Nanobody variants against the transcriptional regulator SinR

The target is SinR, a helix-turn-helix transcriptional regulator from Bacillota. The site spans helices and neighboring loops toward the C-terminal end of the segment used here. All structures and binding outcomes below are computed predictions, not laboratory measurements.

Target sequence: MGLKLKLKRIEKGFKQCELAEKIGVSRYSLSALERGKVKNPNLEVIKKISEILETPVQELFFNDNE

Starting nanobody: QVQLQESGGGLVQPGGSLRLSCAASGYTSDDYQDNWVRQAPGEGREWVSGISGISGTIYYADSVKGRFTIARDNVKNTLYLLMDSLKSDDTAVYYCARLVRDYARNYFIFYWGQGTQVTVSS

Predicted structure:
């Protein structure tokens, strides 16, 4: 997880707080996702991220370059 | 709960071939995707390929399309990656990983193997 999520968010023009608001989580929670610190991410949160960023879940979570 | 163990890595010359295996023991629900993920020296992890446990739908990263083939033997509970036309860029530790949807807990669950080294000498 992490780096691809951050890169895709930036590519789509979202600040961290903006994406966090759209998916219904705190900025801290989104930051933890982007840093690869969430072991068992929530299904609804990940589904919303995948839809908003137009990126498959496997690409968001298995591309973990820090 | 599932345990994943990779095998089949080694040293090959450019243009060579290898077959990786990932044996799964234990149980998860059928709503999963099995994946190959690689990590080159000094770099982050890169998703390579995936196959859905229910539908058998196959996915490849653009960097490996046409050269790699993913397959799953459900009788042996084993995931394979057939790698052809290997290049120095393919040098990495290759992990198998299972992504499971746990609807009861409303989470994705990730299971990882320990990895197997593939080295393509240039």

Numbering is sequential along each chain and follows no antibody scheme. Residues belong to the nanobody unless marked as the target's.

In the starting design, which is the first lead, N35, V37, W47, A97, L99, F110 and W112 surround target F62. In the CDR3 loop, R101 and Y103 rest on target L43, while F108 lies against target L43, I46 and V57. The backbones of N106 and F108 hydrogen-bond to those of target L43 and P41, and framework R45 forms a salt bridge with target D64.

If I109→H/F110→A goes ahead, the current lead is predicted to remain the better binder. I109 only grazes target N40, but the F110 ring covers target P41, F61 and F62. The mutant cannot be placed reliably on the target. Losing the ring may contribute, although the two mutations are not separated.

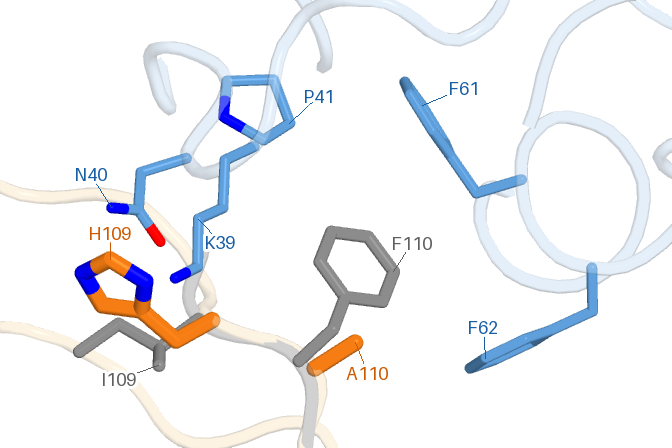
I109→H/F110→A laid onto the lead's pose near target N40, P41, F61 and F62, with old side chains gray, new ones orange and target residues blue. Dashes in these pictures mark polar contacts in a single prediction; the text goes by what most predictions agree on, which may be fewer bonds.

If Q33→L/R101→I/Y103→R is tested, it should come out about level with the current lead. Position 33 still skims target Q58, and isoleucine at 101 keeps the contact with target L43. R103 gives up that contact and brings a positive charge near target K47. Hydrogen bonds to target P41 and N42 also disappear, so the contacts do not explain the tie. The lead stays.

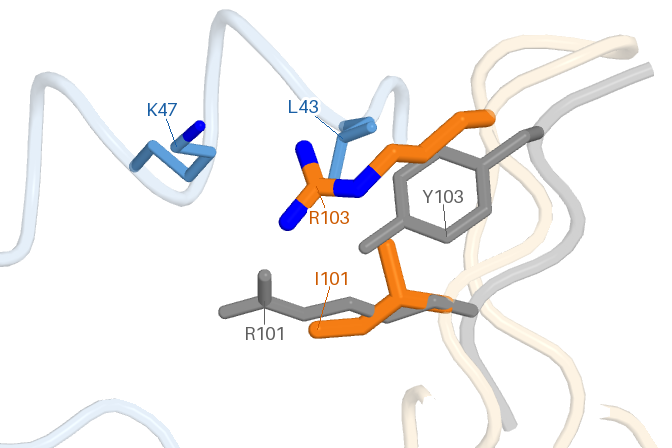
Y103→R and R101→I beside target L43 and K47.

If Y107→R/I109→H were made, predicted binding would improve. R107 keeps the tyrosine's contact with target N40 but not N42, and H109 stays as peripheral as the isoleucine. The R45 salt bridge and the N106 hydrogen bond to target N42 drop out, leaving no evident reason for the gain. This mutant becomes the current lead.

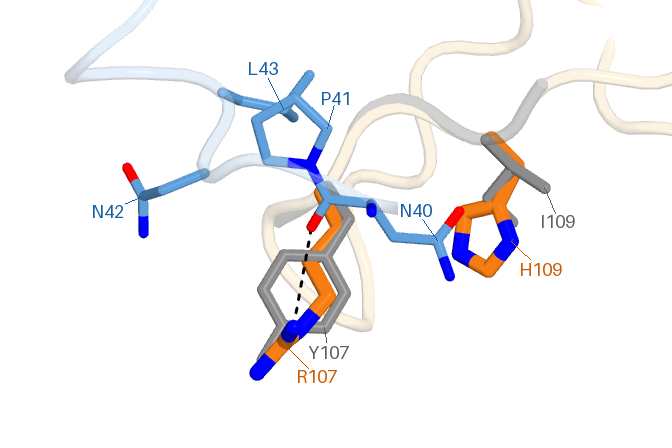
Y107→R/I109→H along target N40 to L43.

If Y103→F/F108→M/F110→L goes ahead, the current lead is expected to stay the stronger binder. F103 still meets target L43, and M108 keeps most of the old ring's partners, though it stops packing against target P41. L110 retains target F62 but loses P41 and F61. Thinner hydrophobic coverage may outweigh the returning R45 salt bridge.

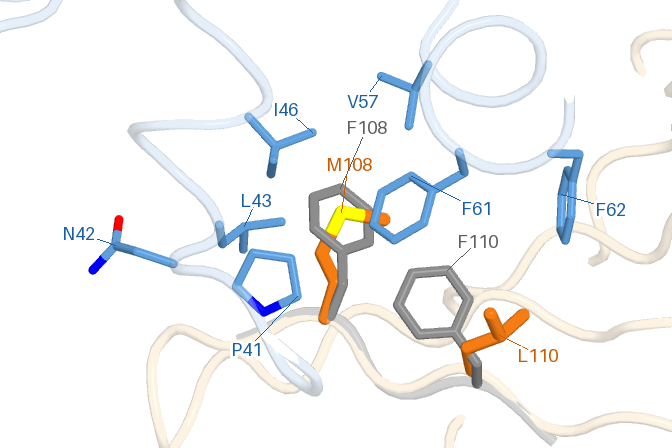
F108→M and F110→L among target P41, L43, I46, V57, F61 and F62.

If Y103→W/R107→W is tested, it should fall far behind the current lead. Y103 and R107 lie against target L43 and N40, respectively, and with two tryptophans there is no dependable model of the complex. Their bulk may be hard to fit along this stretch.

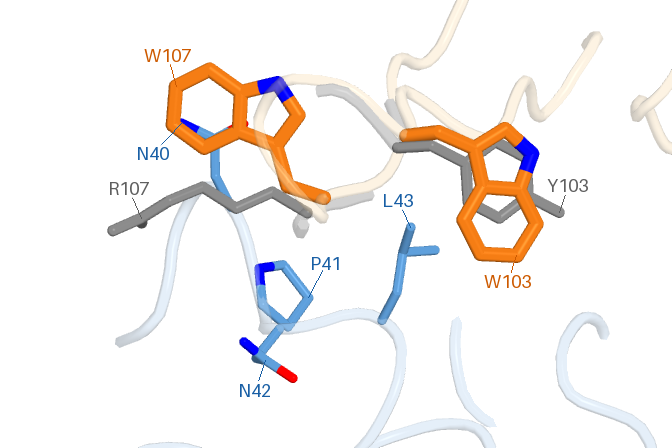
Y103→W/R107→W near target N40 to L43.

If N35→M/R107→Y were made, predicted binding would be severely compromised. N35 in CDR1 touches target F62 and R107 touches target N40, while the mutant's placement is uncertain. Since the starting design accommodates tyrosine at 107, the likelier cause is the longer methionine crowding target F62.

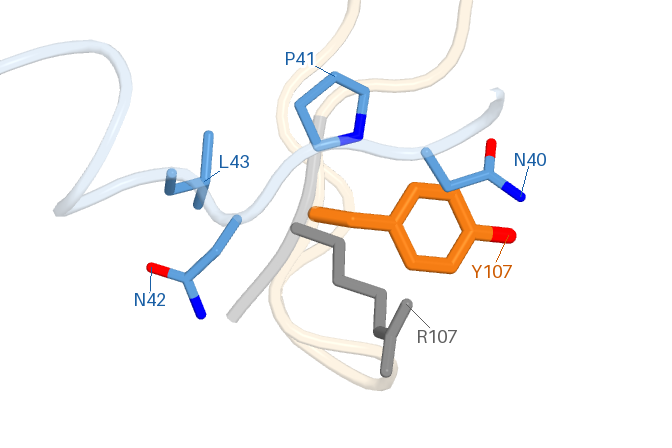
R107→Y beside target N40 to L43.

If A97→H/H109→S goes ahead, the current lead is predicted to be much the better binder. A97 sets a small methyl group against target F62, whereas H109 only brushes target N40. No convincing bound arrangement emerges, perhaps because a polar histidine ring fits poorly in the alanine's space.

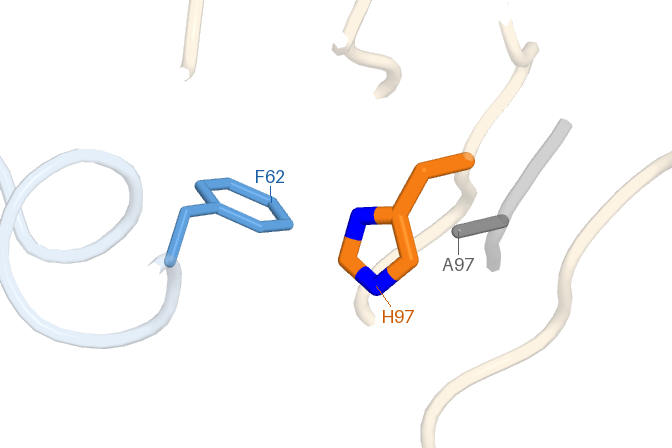
A97→H next to target F62.

If A97→W/F108→M is tested, it should come out behind the current lead. W97 reaches beyond target F62 to Q58 and F61, but M108 no longer packs against target P41 or F61. N35 leaves target F62, and framework backbone bonds to target N63 and D64 are lost. The larger residue at 97 may gain its contacts by displacing its neighbors.

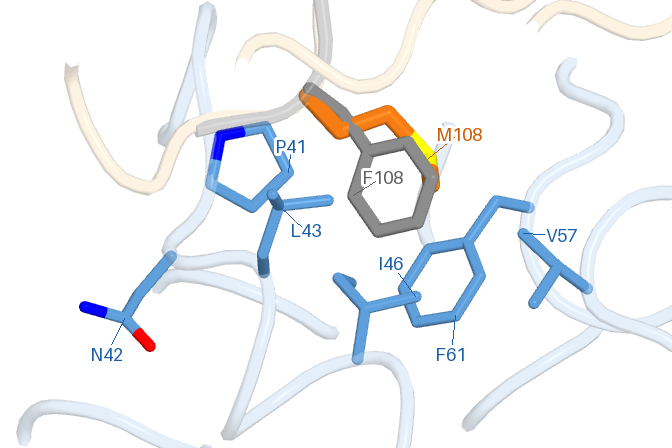
F108→M among target P41, L43, I46, V57 and F61.

If Y103→I/F108→S were made, modelled binding would suffer greatly. Y103 leans on target L43, and F108 covers the hydrophobic patch of target P41, L43, I46, V57 and F61. The mutant has no trustworthy pose. A small, polar serine is a plausible cause, as it could cover little of that patch.

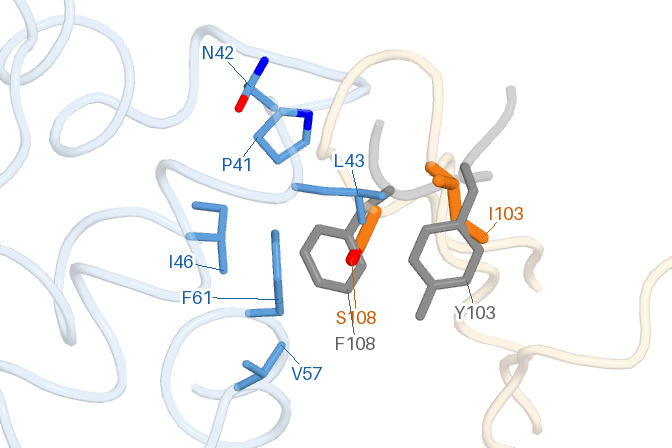
Y103→I/F108→S laid onto the lead's pose by target P41, L43, I46, V57 and F61.

If Q33→T/R107→M goes ahead, the current lead is predicted to be outperformed. T33 settles against target Q58, which the glutamine hardly reached, and M107 keeps the contact with target N40. N35 and L99 also gain target Q58, and Y59 in CDR2 meets target P56. This broader packing may offset the lost backbone bond between F108 and target P41. Both mutations are carried forward.

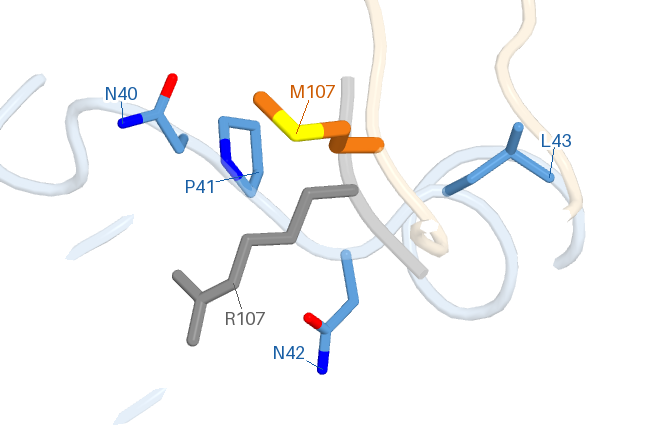
R107→M beside target N40 to L43.

If Y59→S/L99→G/M107→D is tested, it should finish far behind the current lead. The mutations remove side chains resting on target P56 (Y59), on target V57, Q58, F61 and F62 (L99), and on target N40 (M107). The complex is no longer modelled with confidence. Glycine could leave a cavity and loosen CDR3, though any of the three may contribute.

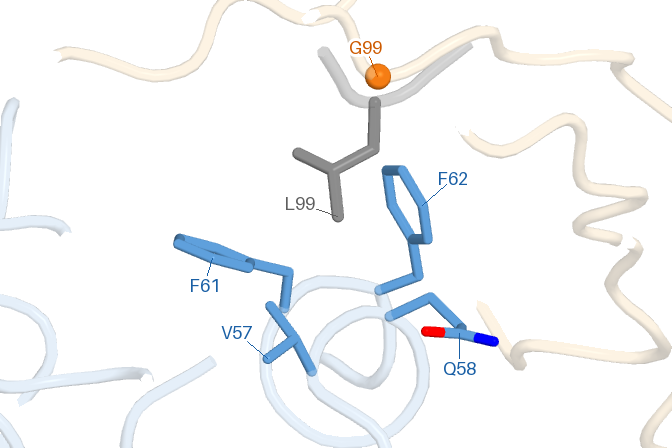
L99→G laid onto the lead's pose near target V57, Q58, F61 and F62.

If M107→F/F108→L were made, predicted binding would be much weaker. F107 still touches target N40. L108 keeps target L43 and I46 and regains target P41, but falls short of target V57 and F61. L99 also loses target F61, and the N106 side chain loses its bonds to the target backbone. Leucine seems too short to span the patch.

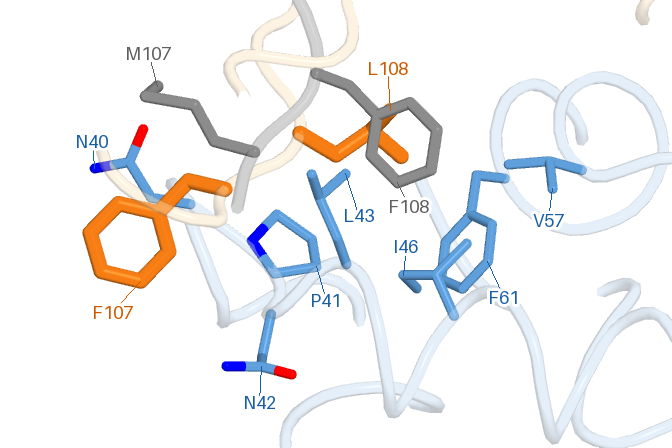
M107→F/F108→L with target N40, P41, L43, I46, V57 and F61.

If R101→V/N106→H goes ahead, the current lead is expected to be roughly matched. V101 maintains the contact with target L43. H106 loses the asparagine side chain's bonds to the backbone of target L43 and E44, but keeps the main-chain pairing and both touches and hydrogen-bonds to target E44. One polar arrangement apparently substitutes for another, and the lead is unchanged.

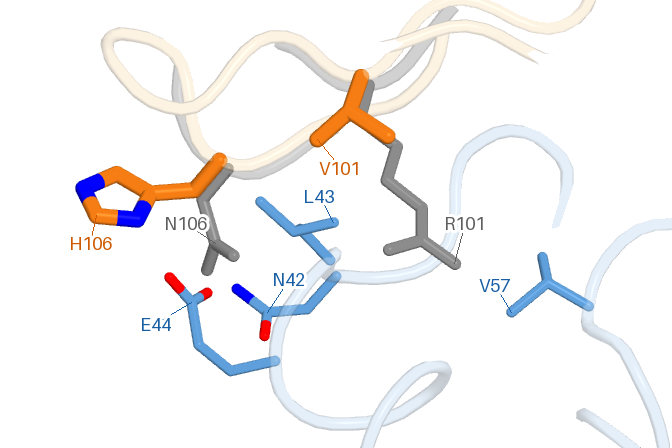
R101→V/N106→H near target N42, L43, E44 and V57.

If L99→F/R101→M/Y103→W is tested, it should trail the current lead by a wide margin. M101 and W103 both stay on target L43, and W103 adds target K47. F99, however, keeps only target V57, losing Q58, F61 and F62, while F108 comes off target V57. This suggests that a rigid ring fits poorly where the branched leucine sat.

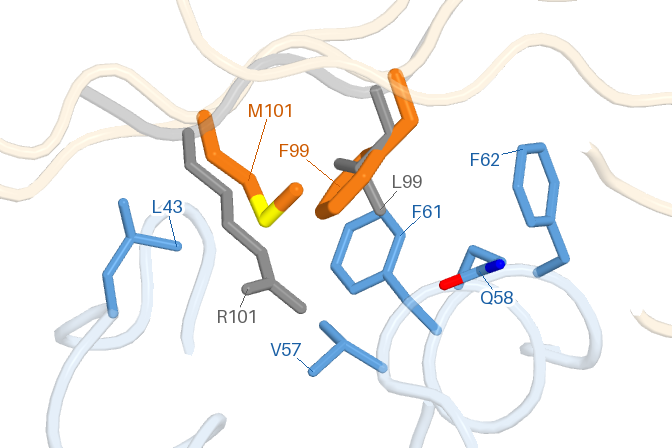
L99→F and R101→M among target L43, V57, Q58, F61 and F62.

If N106→Y/F108→Y/F110→N were made, computed binding would drop sharply. Y106 keeps the main-chain bond to target L43 but loses the side-chain bonds and the contact with target N42. Y108 loses target F61, and N110 sets a polar amide against target F61 and F62. Missing hydrogen bonds and polar groups on a hydrophobic surface probably both count against it.

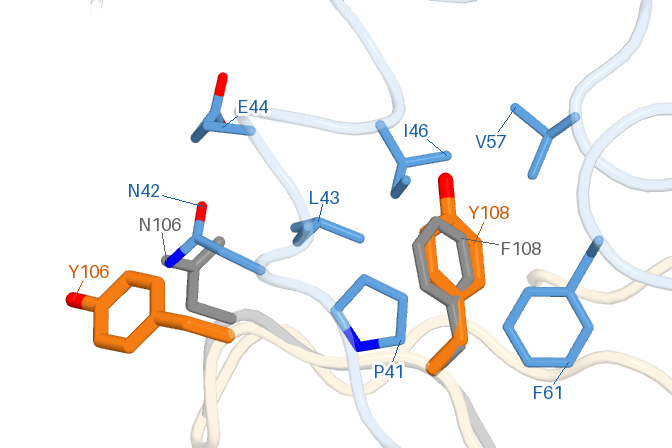
N106→Y and F108→Y with target N42, L43, E44, I46, V57 and F61.

If D102→M/N106→L goes ahead, the current lead is predicted to remain by far the better binder. D102 scarcely reaches target L43, whereas the N106 amide bonds to the backbone of target L43 and E44. The mutant finds no reliable placement, possibly because a leucine side chain cannot make those bonds.

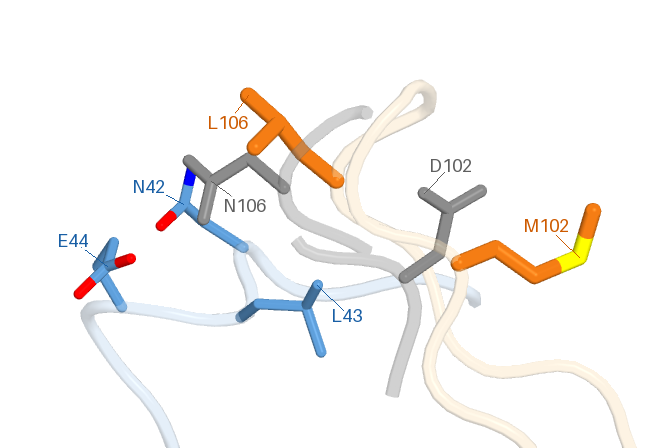
D102→M/N106→L beside target N42, L43 and E44.

If R101→L/M107→R/F110→A is tested, it should come out far ahead of the current lead. L101 offers target L43 a fully nonpolar partner, and R107 stays on target N40 while adding a hydrogen bond to target N42. A110 keeps target F61 but releases F62. Nearby, Y103 now touches and hydrogen-bonds to target K47, and N106 rests against target E44. The loop may be better seated as a whole, with no single mutation isolated as the cause. This mutant becomes the lead. It contains H109 and A110, the pair that fared worse in the starting design, so their effect appears to depend on the surrounding sequence.

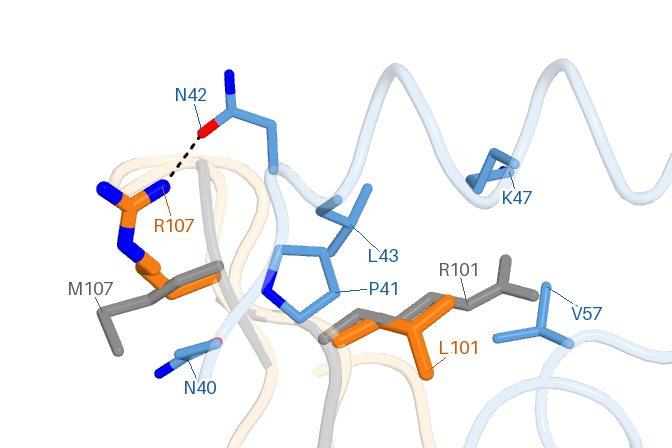
M107→R and R101→L with target N40, N42, L43, K47 and V57.

If N35→Q/N106→E/R107→L were made, predicted binding would be badly compromised. Q35 holds target F62 but loses Q58. E106 bonds to target N42 in place of the asparagine's side-chain bonds to the target backbone, and its charge may be unwelcome near target E44. L107 leaves target N40 and N42 and merely grazes L43, so much of the polar network is gone.

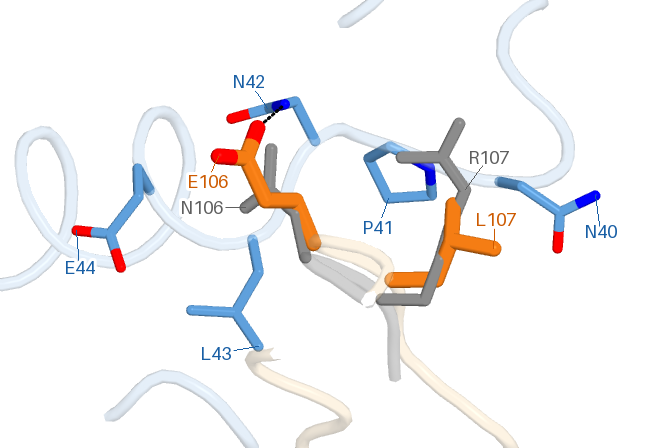
N106→E and R107→L along target N40 to E44.

If Y103→L/N106→D/R107→Q goes ahead, the current lead is expected to bind better than the mutant. L103 loses target K47 and hardly reaches L43. D106 keeps the main-chain bond to target L43 but not the side-chain bonds, and Q107 touches target N40 without bonding to N42. These losses probably outweigh a new contact between A110 and target F62.

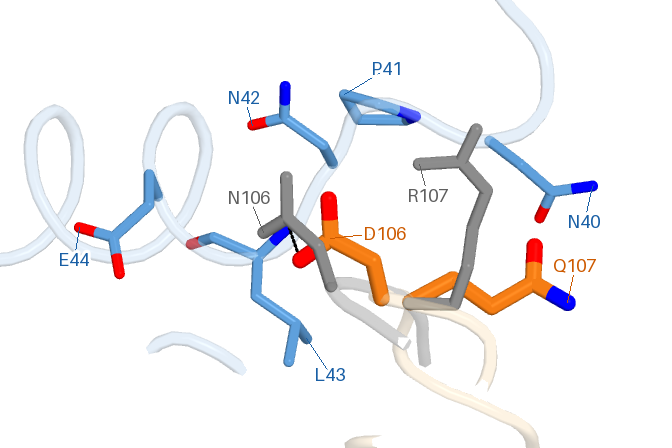
N106→D and R107→Q along target N40 to E44.

The best design overall carries Q33→T/R101→L/Y107→R/I109→H/F110→A relative to the start. It is predicted to bind far better, with a confidently modelled interface.

Final nanobody: QVQLQESGGGLVQPGGSLRLSCAASGYTSDDYTDNWVRQAPGEGREWVSGISGISGTIYYADSVKGRFTIARDNVKNTLYLLMDSLKSDDTAVYYCARLVLDYARNRFHAYWGQGTQVTVSS

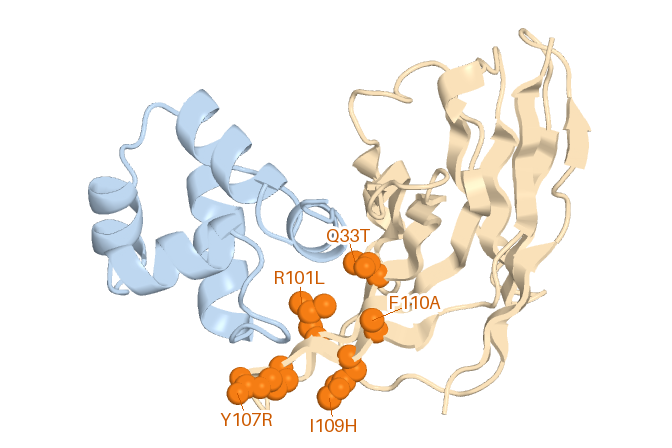
The final complex, with the target pale blue, the nanobody pale orange and side chains that differ from the start as orange spheres.

The predictions favor a binder that encloses target F62 with N35, V37, W47, A97, L99 and W112, and spans target L43, I46, V57 and F61 with phenylalanine at 108. They favor keeping 35 compact, 97 small and 99 a leucine. Every mutant that replaces N35, A97, L99 or F108 fares worse, though always alongside other mutations. Position 101 accepts several side chains against target L43, with leucine in the best design, and 110 can shrink to alanine in that setting.

Around this hydrophobic center, the predictions favor well-placed polar groups: asparagine at 106 for the backbone of target L43 and E44 (histidine appears tolerated), arginine at 107 for target N40 and N42, and tyrosine at 103 for target K47. Framework G44, R45 and W47 hold the target's C-terminal tail. They argue against crowding target F62, shortening or adding polarity to 108, and placing tryptophan at 103 or an acidic or large hydrophobic side chain at 106.